User: A tyrosine on an exposed strand stands out at this site on the flagellar protein FliL from Chromatiales. I have a 63-residue minibinder against it.

Target: MIESVSHVSLNLFRHCPVRICALLCAISMAQPATAEAEAPPAQAVYESLGPDFTVNLKGSSHYVRVGVQVSTKNPDTVEEIKTHQAALRHAMVLLFSEQTYKGLSKSTQQHKLRLQALDAAISALDEVKANSELTGLYFTRFVME

Starting binder: MYLIYLKRGKSWELDEKTDLSREEIIELLRKKGYEVEEYPDDEIFKATKDGTIIRIFYAGERQ

In silico complex, binder last:
């Protein structure tokens, strides 16, 4: 099978099949009866914010192309993400358009931008009075041109 | 949780989200022959091997 970590991917897990979903979640079904009485720990659900964003950077002819994914453990928030894609995407465009090429050249700024994007996504959901319990935001792709 | 990015051309692409500890990630990378560059900031570090560039970010997310 995929025997080697192949030069670019880290095979960090000793079990082979699932790899990608990296989440203990690809399990068999519900297990028998343990302390099932309490709700099991919520699993994070990841939702894409549609196609990659392509946004011109402030004060230059450069642009950024970013794929964005958000996560939540609250099923009500999952539905809000799907319902309010346009508001979420608009908030991302506004945030990315405020960035400069020079600033984004630093990895620390890219990290900060991710955190700012999470806050912007939460605020966008709050503004439409939606459930906004996001646990994370992740850039699945990040390119500056 | 850590986010592991691979550089492909000009693109940084998220390869993996992992709950392994920082030390475990570094150990695995070094076993695979990567040179790991640690920054004073614990939240970011880099690894390189034969032109392959990996960037790792601490996401701070948790259960």
């Amino acid at each position: 099978m995929i025997e080697s970590v192949s030069h670019v991917s880290l095979n960090l897990f000793r079990h082979c099949p699932v790899r990608i979903c990296a989440l203990l979640c690809a399990i068999s079904m519900a297990q028998p009866a343990t302390a099932e009485a309490e709700a099991p720990p919520a699993q994070a659900v990841y939702e894409s914010l549609g196609p990659d964003f392509t946004v011109n950077l402030k004060g230059s002819s450069h642009y950024v192309r970013v794929g964005v994914q958000v996560s939540t453990k609250n099923p009500d928030t999952v539905e809000e993400i799907k319902t309010h894609q346009a508001a979420l995407r608009h908030a991302m465009v506004l945030l990315f358009s405020e960035q400069t090429y020079k600033g984004l050249s630093k990895s620390t700024q890219q990290h900060k931008l991710r955190l700012q994007a999470l806050d912007a996504a939460i605020s966008a959901l709050d503004e439409v009075k939606a459930n906004s319990e996001l646990t994370g935001l992740y850039f699945t792709r990040f390119v500056m041109e | 949780m850590y986010l592991i990015y691979l550089k492909r051309g000009k693109s940084w692409e998220l390869d993996e989200k992992t709950d392994l500890s920082r030390e475990e990630i570094i150990e695995l990378l070094r076993k695979k022959g990567y040179e790991v560059e640690e920054y004073p900031d614990d939240e970011i570090f880099k690894a390189t091997k034969d032109g392959t560039i990996i960037r790792i970010f601490y996401a701070g997310e948790r259960q």

How do they meet?

Advisor: All structures and effects here come from computation, not experiment. That tyrosine, the target's Tyr138, contacts binder Leu3, Lys17 and Glu61. Binder Trp12 and Leu14 pair backbones with target Phe142 and Thr140, extending a sheet. At each step, a replacement in the binder is compared with the parent, the best design so far.

User: I need a binder at least as good as the parent. Does Gly60Asn clear that bar?

Advisor: No, it is predicted to fall far short. Loop residue Gly60 has no lasting target contact, and the asparagine variant cannot be placed confidently. Contacts do not explain this.

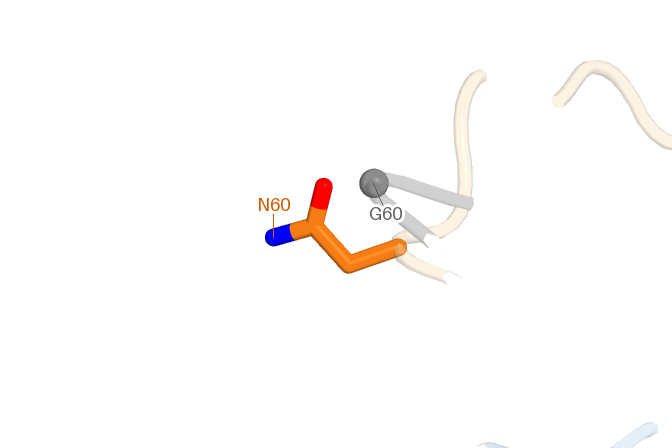
Gly60Asn laid onto the parent's pose, with old in gray, new in orange and blue reserved for target residues, none close enough to draw. Only one of the repeated predictions is pictured each time, with dashes for its possible hydrogen bonds; a bond that most other predictions lack is treated as absent in the text.

User: Is binding gained or reduced with Lys17Met?

Advisor: Gained, in the prediction, and this becomes the parent. On the binder's second strand, methionine keeps lysine's packing against target Tyr46 and Tyr138 but gives up its hydrogen bond to Gln69. An uncharged, flexible chain probably suits those rings better. Hydrogen bonds also appear from binder Asp15 to target Leu10's backbone, and from binder Tyr58's backbone to target Arg114.

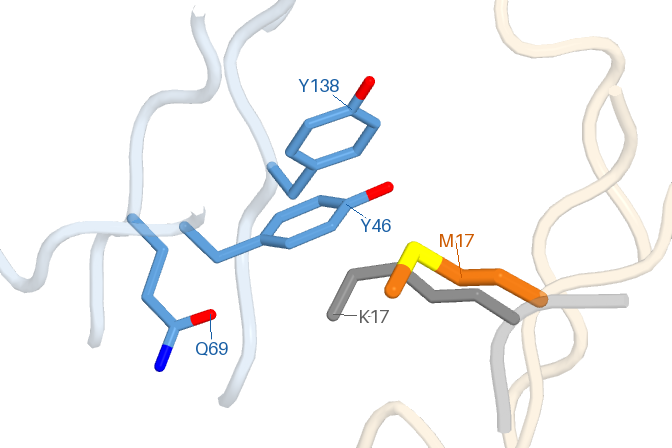
Lys17Met with target Tyr46, Gln69 and Tyr138.

User: How would Phe57Val change the interaction?

Advisor: It would weaken it greatly, as modelled. Phe57, on the fifth strand, rests against target Gln110, while valine leaves no reliable pose. The short, branched side chain may fail to reach the helix surface that the ring covers.

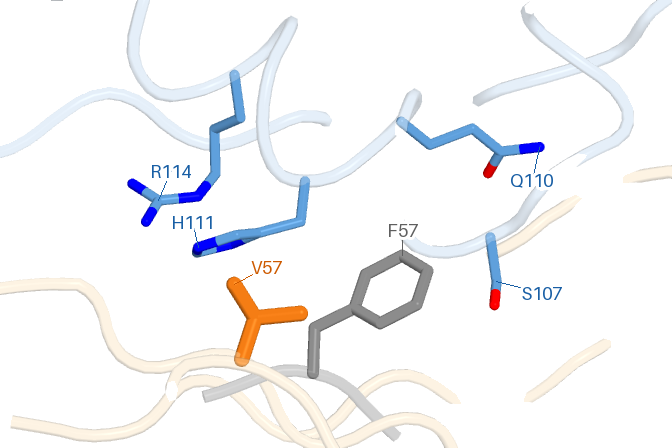
Phe57Val with target Ser107, Gln110, His111 and Arg114.

User: Explain what Leu6Phe does to binding.

Advisor: It is predicted to impair it. Leu6, on the first strand, packs against target Leu10. Phenylalanine loses that contact, and the binder's Asp15 and Tyr58 hydrogen bonds go too. The rigid ring may fit poorly despite being hydrophobic.

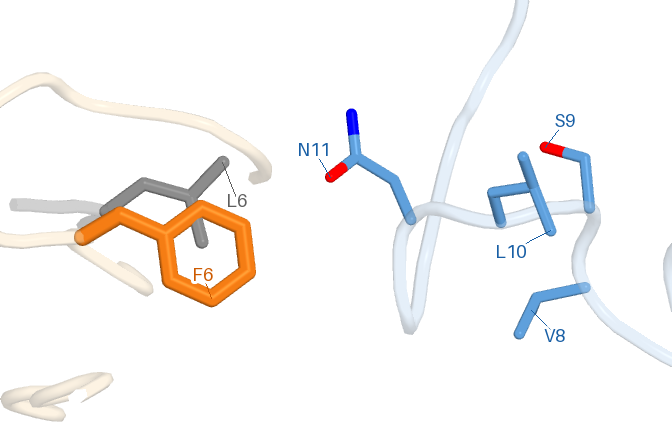
Leu6Phe with target Val8, Ser9, Leu10 and Asn11.

User: Does Ser11Gly at least match the parent?

Advisor: No, its computed binding is weaker. Ser11 grazes target Arg141, Phe142 and Val143. Glycine brushes only the latter two, and the same Asp15 and Tyr58 bonds disappear. Its flexibility may loosen the binder strand that pairs with the target.

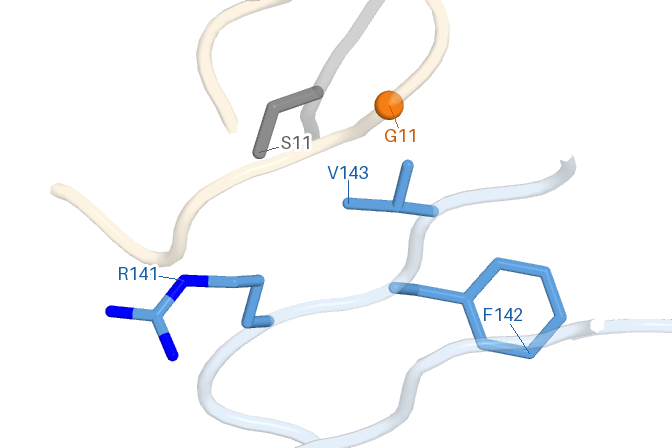
Ser11Gly with target Arg141, Phe142 and Val143.

User: Does Arg55Gly gain or lose binding?

Advisor: It loses heavily in the prediction. From the fifth strand, Arg55 lies against target Ser107 and hydrogen-bonds to Gln110. With glycine, no dependable complex emerges, plausibly because both the long reach and the hydrogen-bond donors are gone.

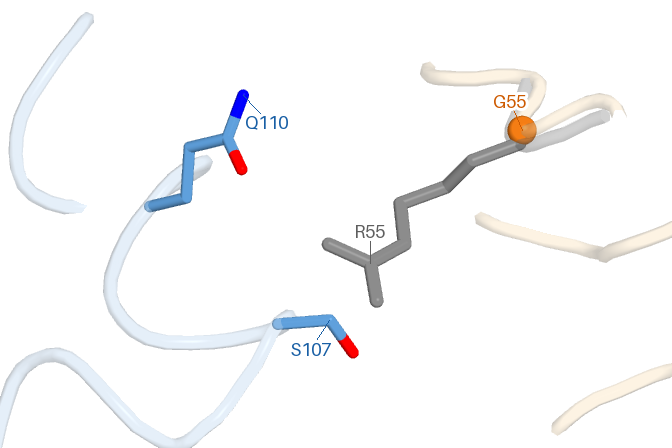
Arg55Gly on the parent's pose, with target Ser107 and Gln110.

User: How would Arg62Trp affect the interaction?

Advisor: It is expected to weaken it sharply. Arg62, in the binder's tail, holds no steady contact in this parent, yet tryptophan leaves the pose uncertain. No lost contact accounts for that.

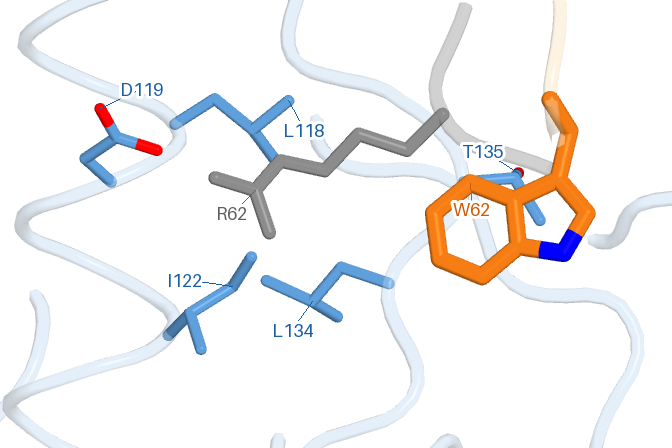
Arg62Trp with target Leu118, Asp119, Ile122, Leu134 and Thr135.

User: Explain what Glu13Leu does.

Advisor: It enhances predicted binding and is carried forward. On the pairing strand, Glu13 only skims target Thr140 and Arg141, whereas leucine packs against Arg141. An arginine has a nonpolar stem as well as a charged tip, which may be why leucine suits it. Binder Tyr39, Glu43 and Glu61 also gain hydrogen bonds to target Ser107, His111 and Tyr138, respectively.

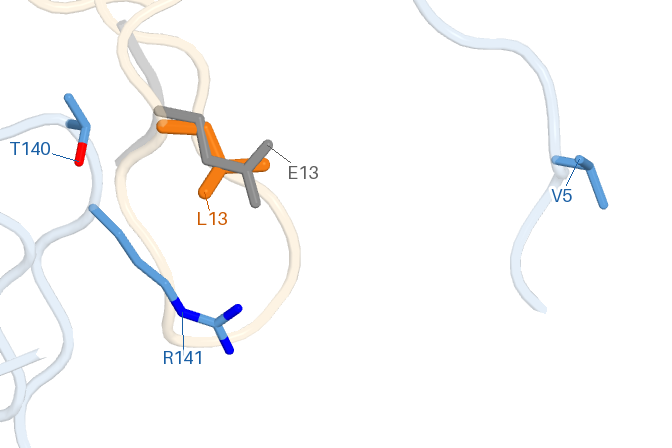
Glu13Leu with target Val5, Thr140 and Arg141.

User: Is Asp19Glu at least as good as the new parent?

Advisor: No, it is modelled as far worse. Neither acid holds a target contact from this loop, but the pose shifts. Binder Tyr5 loses its packing on target Phe139, Leu28 leaves target Phe13, and Asp15 loses its hydrogen bond. Why one extra carbon does so much is unclear.

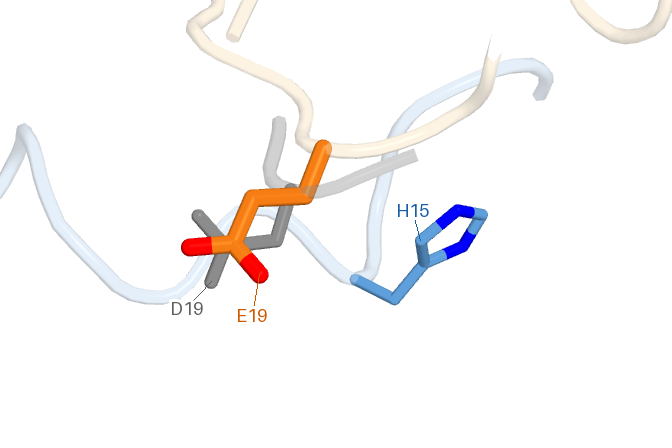
Asp19Glu with target His15.

User: Is binding gained or reduced with Asp15Ile?

Advisor: Much reduced, by prediction. Asp15, on the second strand, touches target Ser9 and hydrogen-bonds to Leu10's backbone. Isoleucine cannot make that side-chain bond and holds no contact. Binder Glu16 and Lys32 also leave target Phe13 and Leu12, and Tyr39 loses its bond to Ser107. The aspartate may help position the target's N-terminal loop.

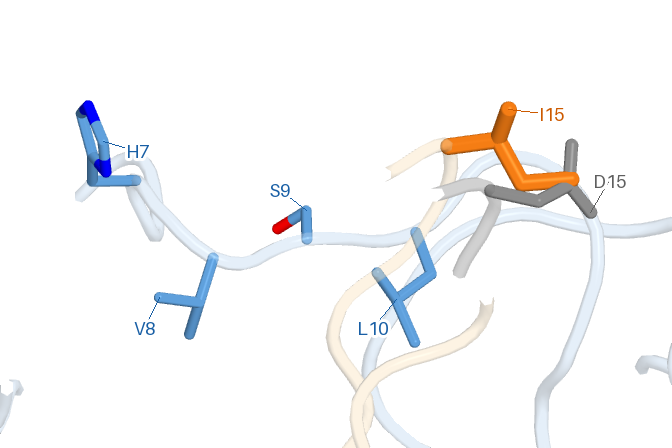
Asp15Ile with target His7, Val8, Ser9 and Leu10.

User: How would Tyr39Glu change the interaction?

Advisor: It would strengthen it in the model, making this the parent. Loop residue Tyr39 hydrogen-bonds to target Ser107, while glutamate only grazes Ser107 and Thr108. Binder Glu43 gains packing on target His111 and Ile44 on Ser107, so removing the ring may let the helix settle closer. That apparently outweighs losing the Asp15 bond and the packing of binder Leu20 and Ile54 on target Phe13 and Leu10.

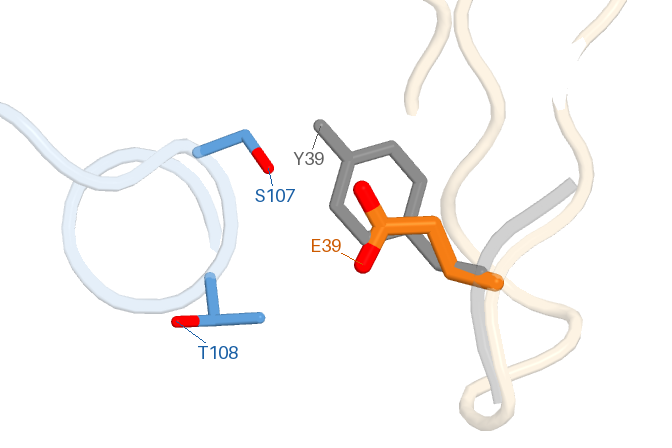
Tyr39Glu with target Ser107 and Thr108.

User: Explain what Gly60Asn does in this parent.

Advisor: It enhances computed binding and is kept. Where glycine has no stable contact, asparagine packs against target Leu115, and binder Arg62 gains packing on Thr135. The same replacement fares badly in the starting design, so its value seems to depend on the intervening changes, though none can be singled out.

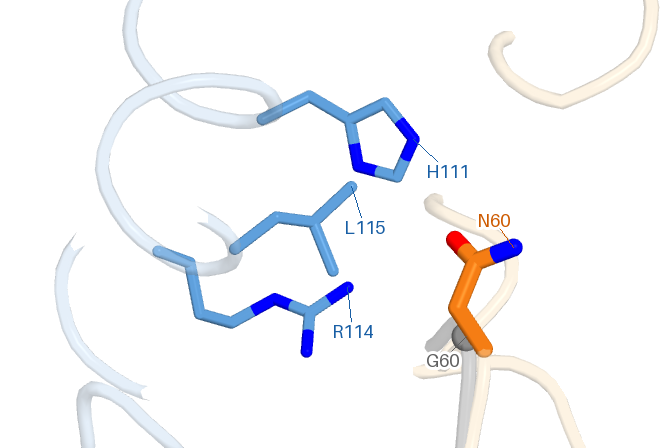
Gly60Asn with target His111, Arg114 and Leu115.

User: Does Met1Asn clear the bar set by the parent?

Advisor: No, it is predicted to miss by a long way. The N-terminal methionine just brushes target Tyr46, and asparagine yields no trustworthy pose. So light a contact hardly explains the drop.

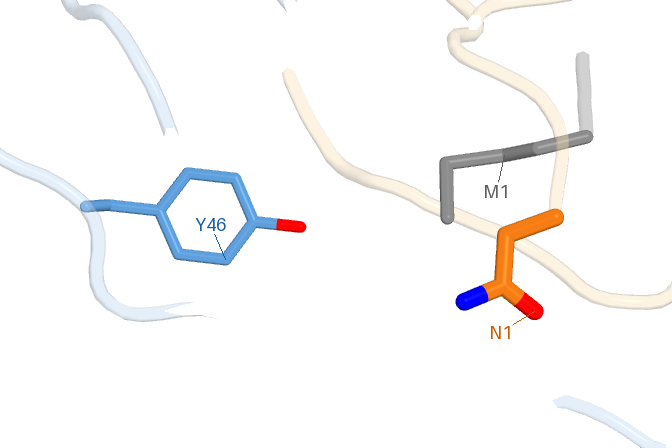
Met1Asn on the parent's pose, with target Tyr46.

User: Is binding gained or reduced with Ile44Lys?

Advisor: Greatly reduced, as computed. Ile44, on the fourth strand, nestles against target Ser107, Thr108 and His111, and lysine keeps only Thr108. A charged, flexible chain probably fills this spot poorly. Binder Trp12 and Glu43 lose packing on target Phe142 and His111, and Arg55 loses a bond to Ser105's backbone. New hydrogen bonds from binder Glu16 and Lys32 to the target's N-terminal loop do not compensate.

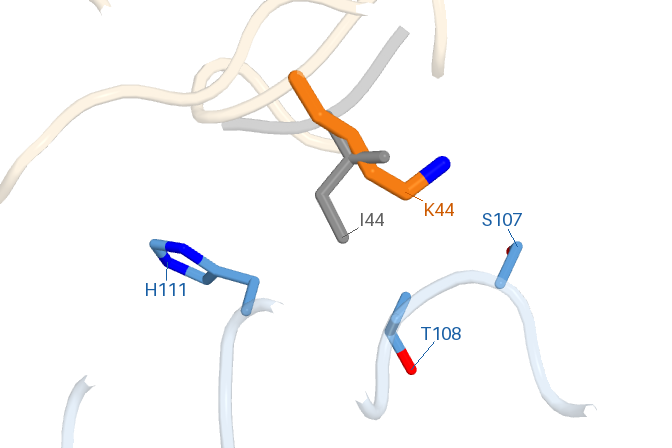
Ile44Lys with target Ser107, Thr108 and His111.

User: How would Thr18Ser change the interaction?

Advisor: It likely wouldn't, by prediction, so the parent stays. Thr18, on the second strand, has no lasting contact, while serine touches target Phe13. Both are small hydroxyl residues, and the added contact brings no clear benefit.

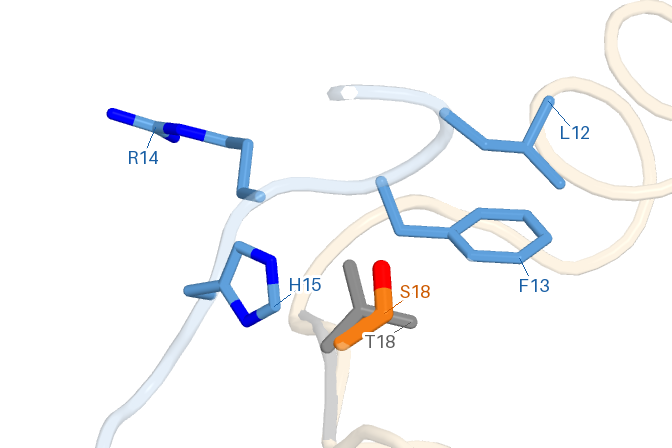
Thr18Ser with target Leu12, Phe13, Arg14 and His15.

User: Explain what Tyr5Leu does to binding.

Advisor: It severely impairs predicted binding. From the first strand, Tyr5 packs on target Phe139 and hydrogen-bonds to its backbone. Leucine gives no confident placement. It lacks both ring and hydroxyl, so either or both may matter.

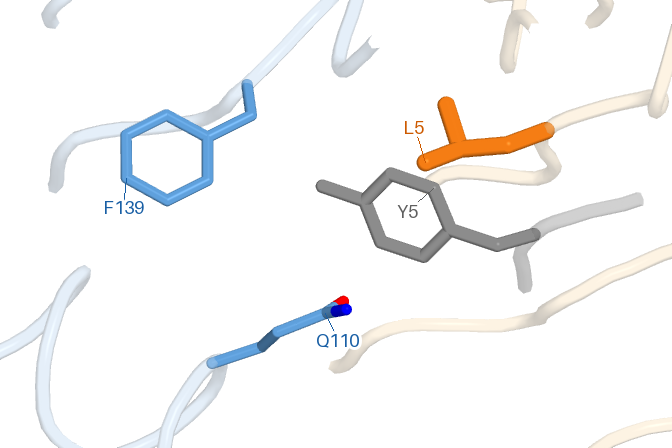
Tyr5Leu with target Gln110 and Phe139.

User: Does Trp12Arg measure up to the parent?

Advisor: No, it falls far below in the prediction. Trp12 pairs backbones with target Phe142 and packs against it, while the arginine variant has no credible pose. Arginine could in principle make the same backbone bond, which points to the aromatic side chain as the likely loss.

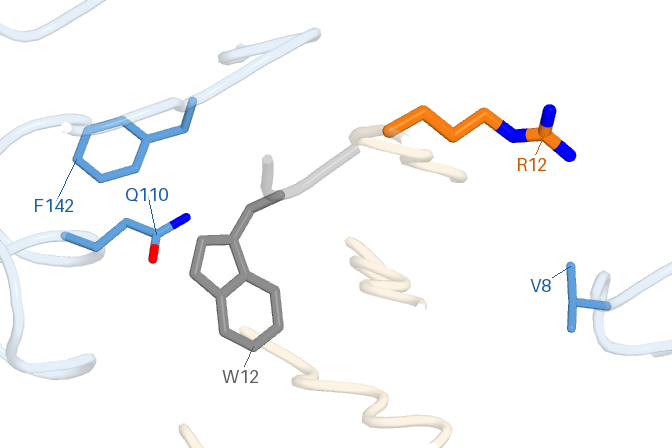
Trp12Arg on the parent's pose, with target Val8, Gln110 and Phe142.

User: Is binding gained or reduced with Tyr58Leu?

Advisor: Neither; it is predicted to be about the same, and the parent is retained. This fifth-strand residue hydrogen-bonds to target Arg114 through its backbone, and leucine keeps that bond. The ring thus seems dispensable.

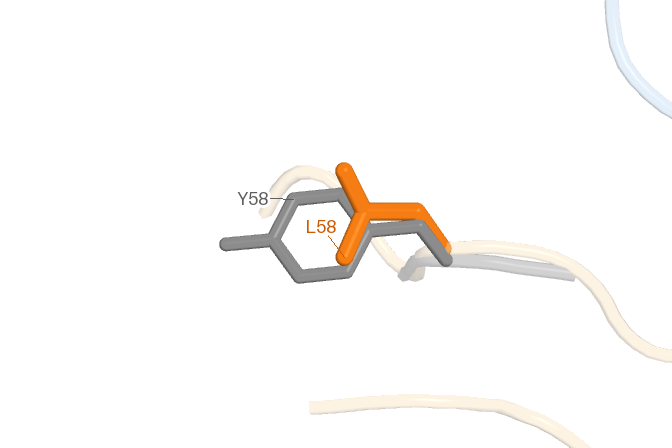
Tyr58Leu, with no target residue near enough to draw.

User: How would Arg62Trp change the interaction in the current parent?

Advisor: It would weaken it drastically in the model. Arg62 now packs against target Leu118, Ile122 and Thr135, pairs backbones with Thr135 and forms a salt bridge with Asp119. Tryptophan again leaves the pose unresolved. Losing the salt bridge may contribute, but the earlier drop occurs without one, so the bulky ring may itself be a problem.

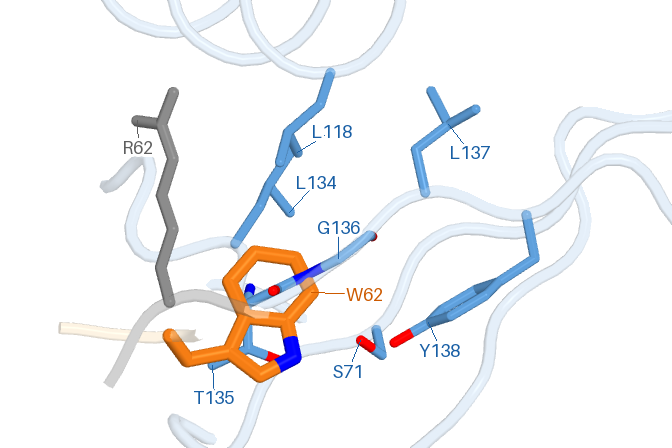
Arg62Trp on the parent's pose, with target residues including Leu118, Leu134, Thr135 and Tyr138.

User: Which design is best overall?

Advisor: It is Glu13Leu + Lys17Met + Tyr39Glu + Gly60Asn, predicted to bind far better than the start, with a confidently modelled interface.

Final binder: MYLIYLKRGKSWLLDEMTDLSREEIIELLRKKGYEVEEEPDDEIFKATKDGTIIRIFYANERQ

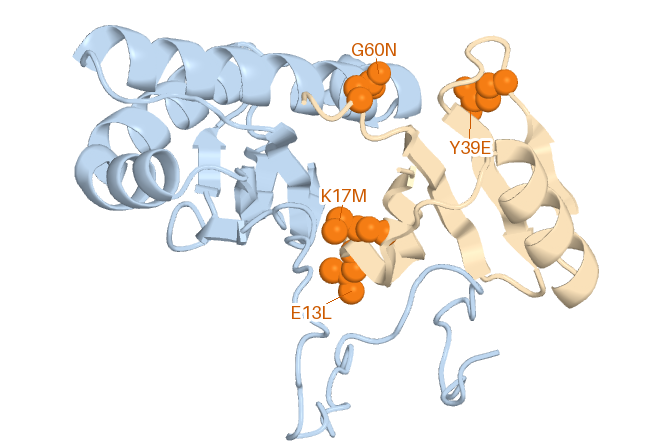
The final complex, target pale blue and binder pale orange, with side chains that differ from the start as orange spheres.

User: What does this target want from a binder?

Advisor: Along the target's strands, the predictions favor backbone pairing from binder Trp12 and Leu14, supported by aromatic packing: Trp12 on Phe142 and Tyr5 on Phe139. They prefer uncharged chains at binder positions 13 and 17, with leucine against Arg141 and methionine against Tyr46 and Tyr138.

On the target's helical face, they favor compact, hydrophobic Ile44, aromatic Phe57 and hydrogen-bonding Arg55 around Ser107 to His111. Glutamate suits position 39, and hydrogen-bonds to Ser107 in the final model. Asn60 helps against Leu115 once the other replacements are present, and Arg62 supplies a positive charge for Asp119. Serine at 18 and leucine at 58 are tolerated.

The predictions argue against glycine at binder positions 11 or 55, positive charge at 12 or 44, smaller nonaromatic residues at 5 or 57, larger rings at 6 or 62, and isoleucine at 15. They also favor keeping Met1 and Asp19, though these have little or no target contact.